Antibody recognition of the copper chaperone CopZ

An arginine stands on a helix of CopZ, a copper chaperone from Carnobacteriaceae, bringing positive charge to a site otherwise rich in acidic and small polar side chains. The binder is an antibody Fv, its heavy and light chains each numbered sequentially. All structures and effects on binding described here come from prediction and scoring, not from experiment.

Target sequence: MRKEITIEGMKCEGCSNAVKQRFLGVEGVNDVVVNLEAKSALIEGNSAIDENELRESLSDTNYSVVGIKEMDA

Starting antibody: VH: QVQLVQSGAEVKKPGSSVKVSCKASGGSLSGSRVSWVRQAPGQGLEWMGGIHLIDGMINYAQKFQGRVTITADESSAYMELSSLRSEDTAVYYCATGPRGRAGKYFGYWGQGTLVTVSS VL: DIQMTQSPSTLSASVGDRVTITCRASQNVKYFLAWYQQKPGKAPNLLIYKSDEKGTGVPSRFSGSGSGTEFTLTISSLQPDDLATYYCQQYSRTTTFGQGTKVEVK

Predicted complex (target, then binder):
């Protein structure tokens, strides 16, 4: 299971680390690679990842999920 | 298992401030979201605000914005409420969810701290 | 802000009864809803999260359902130990509790 997440509000390396750590707190997420310039994160896991939980992990921040793309196996 | 131990009961005069502490025992607050919830006598639960210890992001309920300050260090969280009124008489709880998890629900609660505001 | 309204405010039921408590959100909160039990003089305990998932050690007679704006906590067979006040809590972006439902045992 792989998803590419587009994120608004990430402007520095501190922001990208916060997003990474919050996404790692979502059930099923095993790995997160954040690309600050692309304003995106690639997430991977062994089980289904709940997109609503991804959005909620950032809901109390100035960052927001603006797109979620499924990656083909 | 994390246990949350709060500071003791306090009696305060109107216009003063109170600072309640919440300490993790048998674990750490690191990576946790810590919230403060109060309950006036005979009344319901009221969320005041919280801090996410991953990144220090703090959110306050609109009702308490400007009167409440939430802080934390690696082992403890603190809530300070200023300009106290008799209506602030309540039991104050700290509460937290699973470490590093996204949900803002509360699996662990402190024992509560009674704050009495009277002249 | 998102308001949470519970009904009924108080109910009285007999041991063995099926008890249903409802919670209505003023806005769509998806499934980000929790239920708590609070006994007199004690801190609340988590019963349900994500609308229908049981917390650790929660008896099987407790169940939750619903999504969006309408949610239900059900106790399939009321026990004397279930005398308490029950609260719903939405956690979609912000946090708001319902006003509580006091359950009394006849």
């Amino acid at each position: 299971m792989r998803k590419e997440i587009t994120i608004e509000g990430m402007k520095c390396e501190g922001c990208s680390n916060a997003v990474k750590q919050r996404f790692l707190g979502v059930e099923g997420v095993n790995d997160v690679v954040v690309n600050l310039e692309a304003k995106s994160a690639l997430i991977e896991g062994n089980s289904a990842i709940d997109e609503n939980e991804l959005r909620e992990s950032l809901s109390d921040t100035n960052y927001s999920v603006v797109g979620i793309k499924e990656m083909d196996a | 298992q994390v246990q949350l131990v709060q500071s003791g009961a306090e009696v305060k005069k109107p216009g003063s401030s109170v600072k309640v502490s919440c300490k993790a025992s048998g674990g750490s607050l690191s990576g946790s979201r810590v919230s403060w919830v109060r309950q006036a006598p005979g009344q319901g639960l009221e969320w005041m605000g919280g801090i996410h210890l991953i990144d220090g992001m703090i959110n306050y309920a609109q009702k308490f914005q400007g009167r409440v300050t939430i802080t934390a260090d690696e082992s403890s969280a603190y809530m300070e409420l200023s300009s106290l009124r008799s209506e602030d008489t309540a039991v104050y709880y700290c509460a937290t969810g699973p470490r590093g998890r996204a949900g803002k629900y509360f699996g662990y609660w402190g024992q509560g701290t009674l704050v009495t505001v009277s002249s | 802000d998102i308001q949470m309204t519970q009904s009924p405010s108080t109910l009285s039921a007999s041991v063995g009864d099926r008890v249903t408590i409802t919670c209505r959100a003023s806005q769509n909160v998806k499934y980000f809803l929790a239920w708590y039990q609070q006994k007199p003089g004690k801190a609340p305990n988590l019963l349900i999260y994500k609308s229908d998932e049981k917390g650790t050690g929660v008896p099987s007679r407790f169940s939750g359902s619903g999504s969006g704006t309408e949610f239900t906590l059900t106790i399939s067979s009321l026990q004397p130990d279930d005398l308490a006040t029950y609260y719903c809590q939405q956690y979609s972006r912000t946090t708001t509790f319902g006003q509580g439902t006091k359950v009394e045992v006849k």

At the outset, the heavy chain's CDR-H2 loop meets that arginine, target R22, and its neighbors A18 and Q21. The light chain faces the target's acidic stretch around D50, E53 and E56, and CDR-H3 lies between them. Each round mutates the best design so far, called the parent sequence. Antibody residues are labeled heavy or light, and unlabeled residues belong to the target.

The first round combines heavy H52->W with light K30->I. The histidine rests against R22, while the lysine only grazes N52. The pair brings a predicted gain and becomes the parent sequence. The tryptophan keeps the R22 contact and the isoleucine settles against N52, although a backbone hydrogen bond from heavy A102 to G25 disappears. Better packing at either position could be responsible.

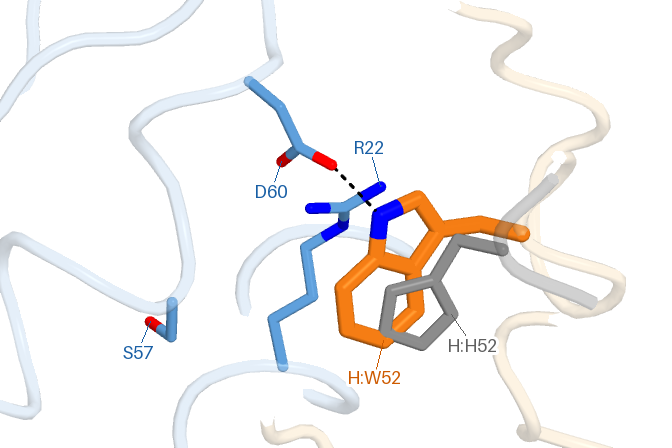
Heavy H52->W near target R22, S57 and D60, with the old side chain in gray, the new one in orange and target residues in blue. In every panel, a dashed line is a polar contact in that particular model; the discussion ignores those that don't recur across predictions.

The second round makes heavy D55->Q and heavy G100->S. The aspartate lies against A18 and forms a salt bridge with R22; the glycine scarcely reaches G25. The variant ranks far lower, and no reliable pose emerges. Removing the charge opposite R22 is a plausible cause, but this round cannot separate the two mutations.

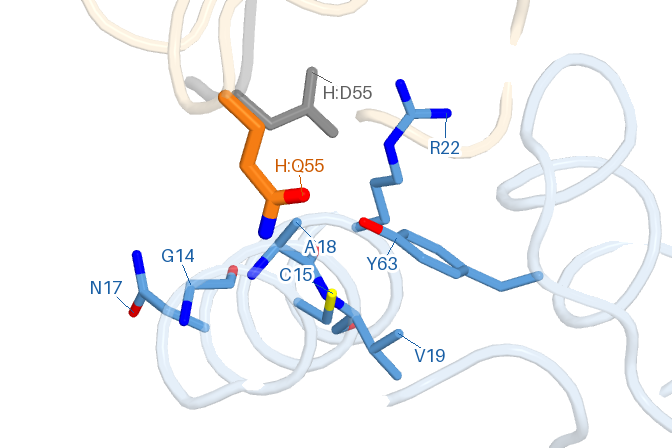
Heavy D55->Q, overlaid on the earlier design's pose, near target A18, R22 and Y63.

Next come light F32->W and light Y91->G. The phenylalanine lies across N52, E53 and E56, and the tyrosine brushes E56. The predicted loss is large, with no dependable placement of the antibody. The bulkier ring may not fit, or the glycine may leave neighboring loops unsupported.

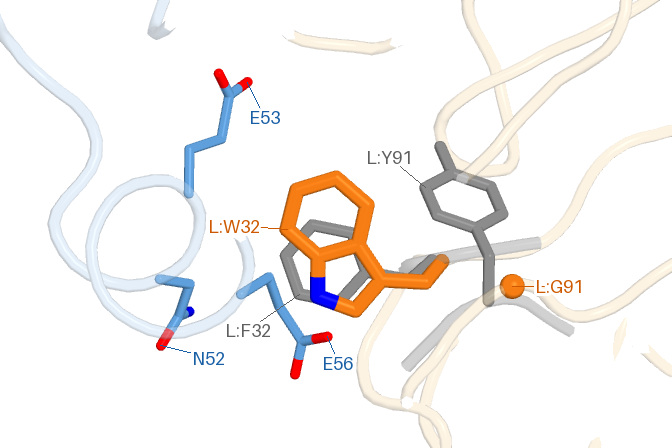
Light F32->W and light Y91->G with target N52, E53 and E56.

Round four changes only the phenylalanine that spans N52, E53 and E56, with light F32->L. This comes out behind in the prediction. Leucine retains just the E56 contact, and light K50 loses its salt bridge to E53. New contacts from light Y31 to D50 and from the light R93 backbone to E56 do not compensate. A flat ring seems to cover this stretch of helix better than a smaller, branched side chain.

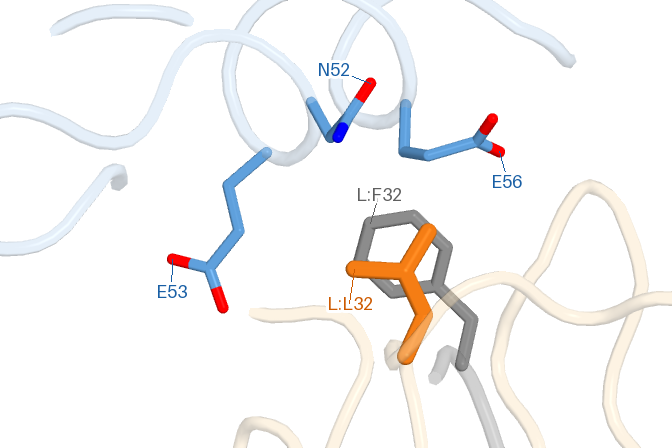
Light F32->L with target N52, E53 and E56.

Heavy I54->T then replaces an isoleucine that leans on Q21. The ranking is essentially unchanged, so the parent sequence stays. Threonine, also branched at its beta carbon, makes the same contact, suggesting that this spot does not need a fully hydrophobic partner.

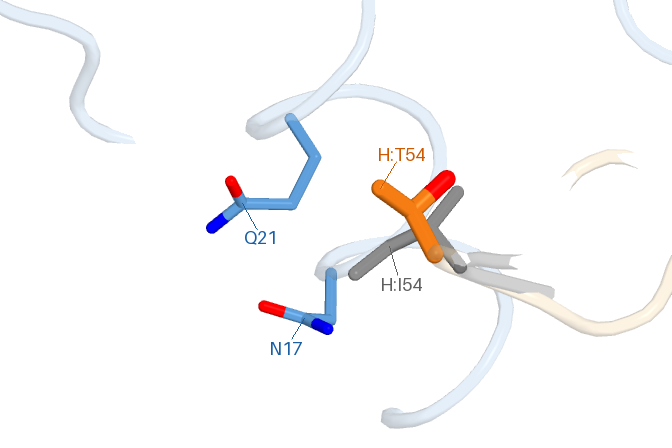
Heavy I54->T beside target N17 and Q21.

In round six, heavy R33->H alters an arginine that forms a salt bridge with D60. The variant is level by the score and is not retained. Histidine hardly reaches D60, while heavy A102 recovers its backbone bond to G25. Either the salt bridge contributes little or the recovered bond offsets its loss.

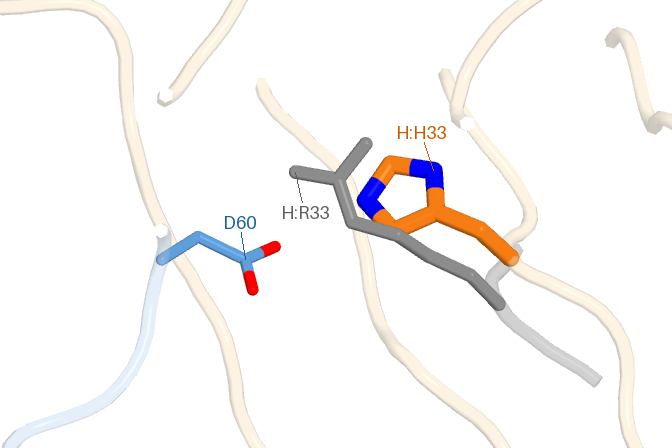
Heavy R33->H with target D60.

Round seven introduces heavy M57->T, where the methionine rests on T61. It ranks higher and is carried forward. Threonine hydrogen-bonds to R22, and CDR-H3 gains backbone hydrogen bonds from heavy A102 to G25 and from heavy G103 and K104 to E56. The heavy R33 salt bridge to D60 drops out. A short hydroxyl-bearing side chain probably suits the arginine's polar tip, and may also let the neighboring loop sit closer.

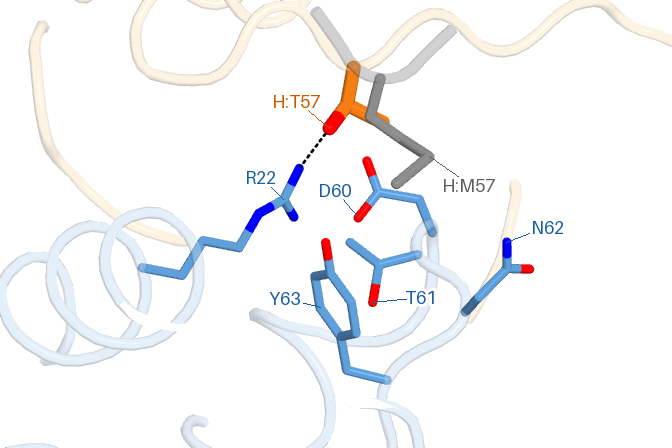
Heavy M57->T among target R22, D60, T61, N62 and Y63.

The following round pairs heavy D55->E with light I30->Y. The aspartate contacts A18 and pairs with R22, and the isoleucine sits against N52. The result is far inferior by the score, and the complex has no trustworthy pose. Glutamate preserves the charge, so its extra length may be at fault, but the bulky tyrosine could equally be the cause.

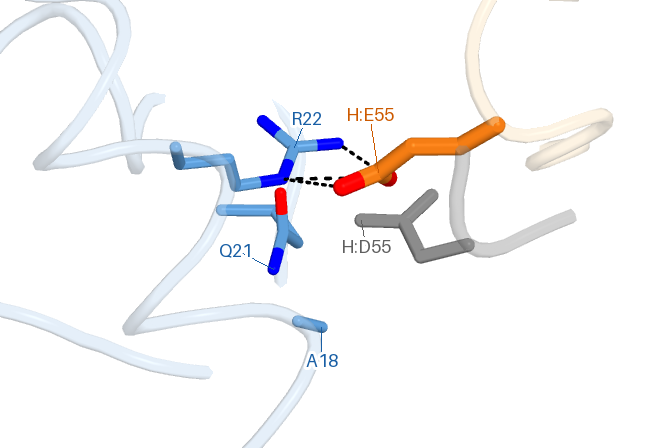
Heavy D55->E with target A18, Q21 and R22.

Round nine tries heavy K104->R. The lysine forms a salt bridge with E56, shares hydrogen bonds with that residue involving the backbone, and also hydrogen-bonds to S59. The mutation gives a predicted loss. Arginine pairs with D60 instead, abandoning those contacts, and light Y91 no longer packs against E56. Positive charge alone is evidently insufficient; lysine's compact amino group may fit between E56 and S59 where a broad guanidinium group does not.

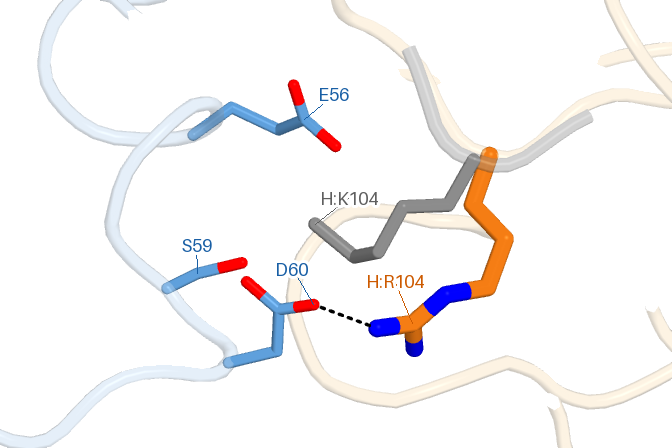
Heavy K104->R with target E56, S59 and D60.

Light Y31->F and light Y91->I make up round ten. The first tyrosine hydrogen-bonds to D50 and N52 and lies against the latter, while the second rests on E56. The variant falls far behind in the prediction, with no convincing pose. Phenylalanine lacks the hydroxyl for such bonds and isoleucine lacks the ring, so either could contribute.

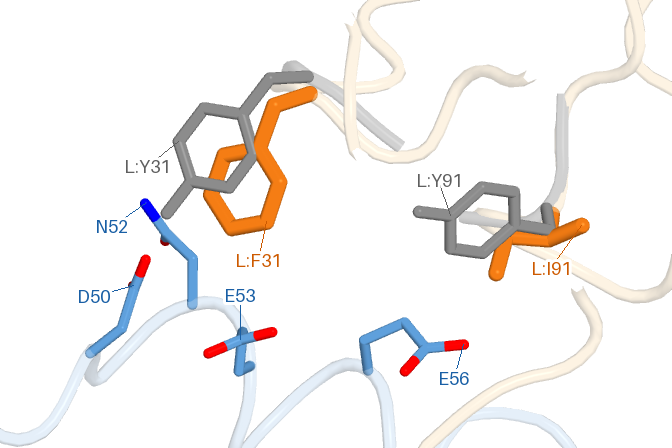
Light Y31->F and light Y91->I, overlaid on the earlier design's pose, with target D50, N52, E53 and E56.

Round eleven applies heavy W52->F to the ring lying against R22. It is superior by the score and becomes the parent sequence. Phenylalanine maintains the contact, and heavy R33 regains its salt bridge to D60. Aromatic faces pair well with arginine, and a single ring may provide that pairing with less crowding than tryptophan.

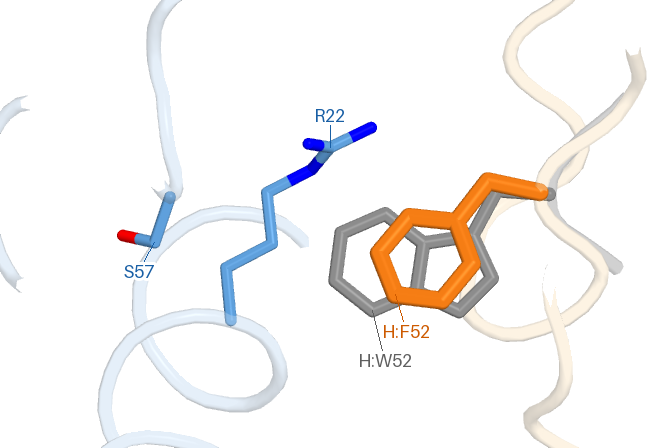
Heavy W52->F with target R22 and S57.

Two CDR-H3 mutations follow, heavy G100->F and heavy A102->P. The glycine has no consistent target contact, whereas the alanine touches V26 and makes a backbone hydrogen bond with G25. Together they come out ahead in the prediction, and both are kept. Proline gives up the hydrogen bond but nestles against G25 and S57, and phenylalanine just skims G25. Closer packing or a stiffer loop could explain the gain, though neither mutation can be credited alone.

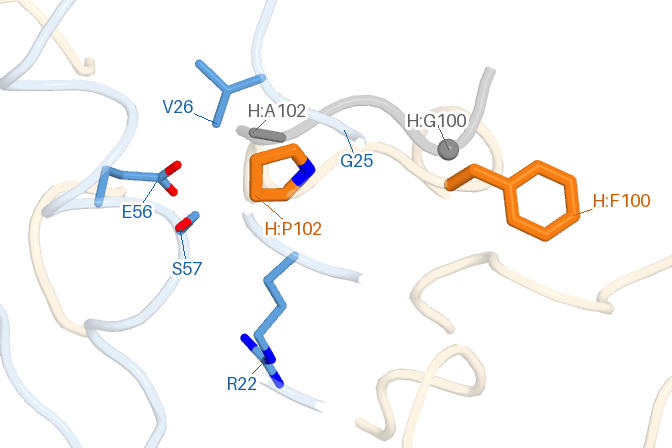
Heavy A102->P and heavy G100->F near target R22, G25, V26, E56 and S57.

Round thirteen makes heavy D55->Q by itself, at the aspartate that still contacts A18 and pairs with R22. A large predicted loss follows, again without a reliable pose. This time the effect belongs to one mutation. Glutamine is both neutral and longer, so the position probably needs aspartate's charge, its short reach, or both.

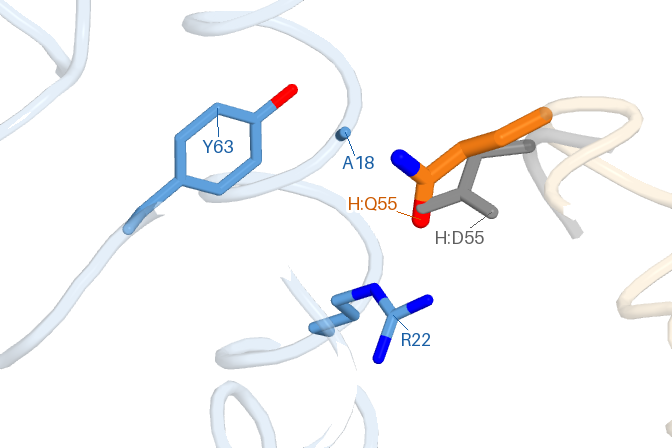
Heavy D55->Q, overlaid on the earlier design's pose, with target A18, R22 and Y63.

In round fourteen, heavy G103->A accompanies light I30->L. The glycine is at the fringe of E56 and the isoleucine lies against N52. The prediction shows no appreciable change, and neither is adopted. Alanine remains marginal to E56 and leucine keeps the N52 contact, so both positions appear to tolerate these modest changes.

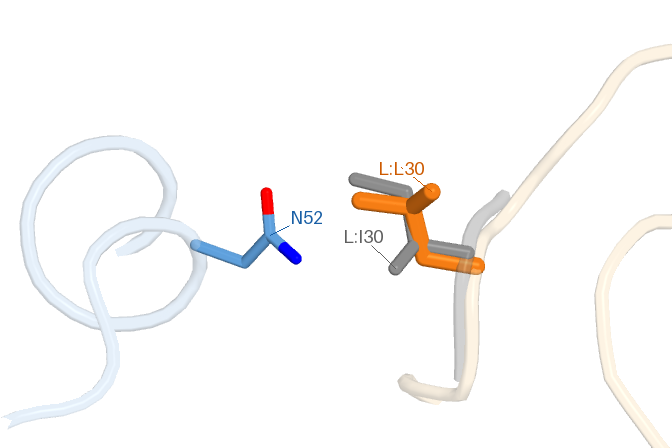
Light I30->L beside target N52.

Heavy F52->Y next adds a hydroxyl to the ring facing R22. The variant ranks about level, leaving the parent sequence in place. Tyrosine packs against R22 as before. Heavy P102 picks up V26, and heavy G103 and K104 gain backbone bonds to E56, without a net benefit. The six-membered ring seems to be what counts.

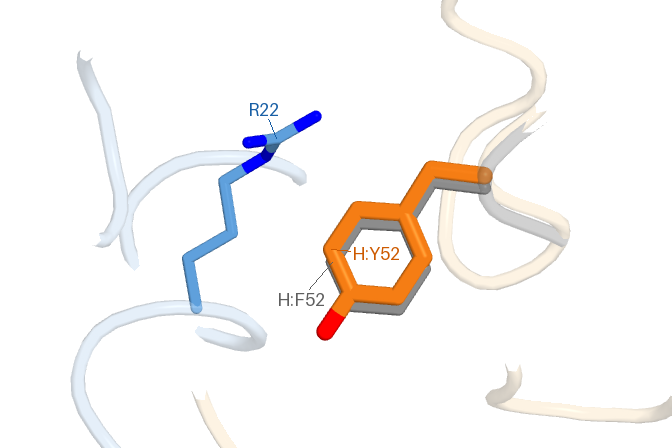
Heavy F52->Y with target R22.

Round sixteen makes light Y91->F, at a tyrosine now only lightly in contact with E56. There is neither a predicted gain nor a loss, and the tyrosine stays. Phenylalanine rests against E56, and light Y31 adds packing with N52. The hydroxyl at light position 91 looks dispensable.

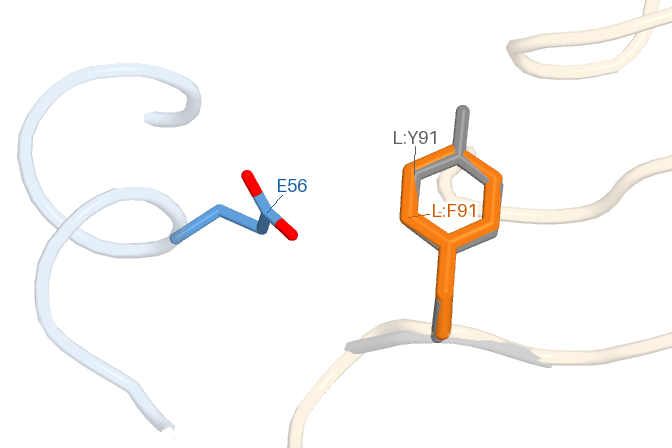
Light Y91->F with target E56.

Heavy K104->Y then replaces the lysine that pairs with E56, hydrogen-bonds to its backbone and to S59, and lies along D60. It ranks lower. Tyrosine keeps only the packing against D60, which suggests that bulk cannot replace a well-placed amino group on this acidic surface.

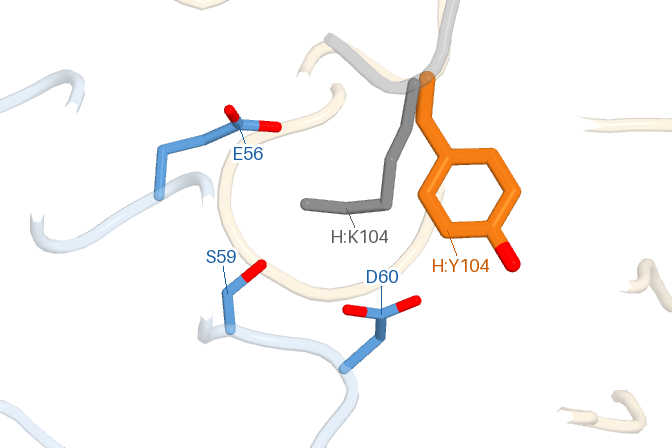
Heavy K104->Y with target E56, S59 and D60.

Round eighteen combines heavy K104->L with light R93->K. The lysine engages E56, S59 and D60, while the arginine only brushes S59 and D60. The pair is inferior by the score. Leucine makes just a backbone hydrogen bond to E56, and the new lysine barely reaches S59. Heavy T57 loses its bond to R22 and light S92 its backbone bond to S59, despite new heavy-chain contacts with V26, S57 and D60. Removal of heavy K104 is the likelier cause, given its other replacements, but is not isolated here.

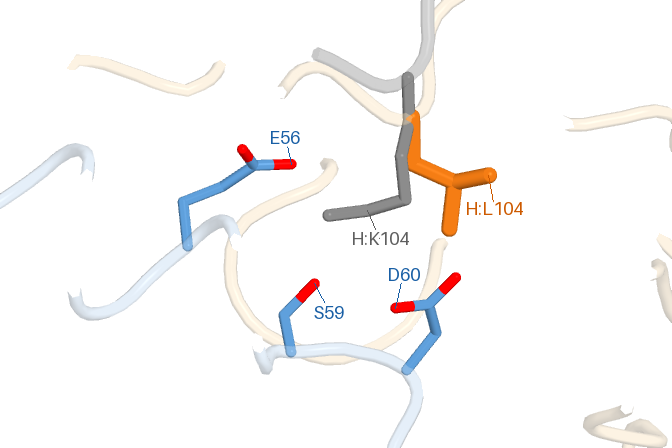
Heavy K104->L with target E56, S59 and D60.

The best design is therefore the one from round twelve, which differs from the start by heavy H52->F, M57->T, G100->F and A102->P and light K30->I. It ranks far higher than the starting antibody, and its interface is predicted with confidence.

Final antibody: VH: QVQLVQSGAEVKKPGSSVKVSCKASGGSLSGSRVSWVRQAPGQGLEWMGGIFLIDGTINYAQKFQGRVTITADESSAYMELSSLRSEDTAVYYCATGPRFRPGKYFGYWGQGTLVTVSS VL: DIQMTQSPSTLSASVGDRVTITCRASQNVIYFLAWYQQKPGKAPNLLIYKSDEKGTGVPSRFSGSGSGTEFTLTISSLQPDDLATYYCQQYSRTTTFGQGTKVEVK

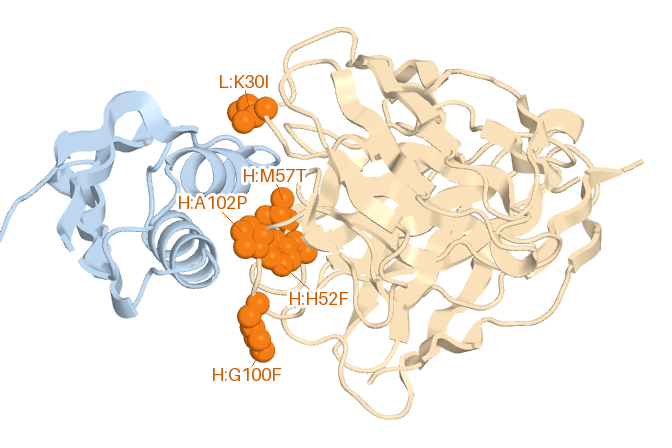
The final complex, with the target in pale blue, the antibody in pale orange and side chains that differ from the start as orange spheres.

The predictions favor a binder that surrounds R22 with complementary groups: a short carboxylate at heavy 55, a phenylalanine or tyrosine ring at heavy 52, and a small hydrogen-bonding side chain at heavy 57. On the acidic side, they favor lysine at heavy 104 for E56 and S59, and phenylalanine at light 32 across N52, E53 and E56. Proline at heavy 102 with phenylalanine at heavy 100, and a branched hydrophobic residue at light 30, are supported only by paired mutations. The evidence for keeping the light Y31 hydroxyl and a ring at light 91 is similarly indirect.

Heavy 33 and 54 accept the substitutions tried, and light 91 can do without its hydroxyl. The changes the predictions most clearly disfavor are glutamine at heavy 55, leucine at light 32, and replacement of heavy K104, even by another positively charged residue.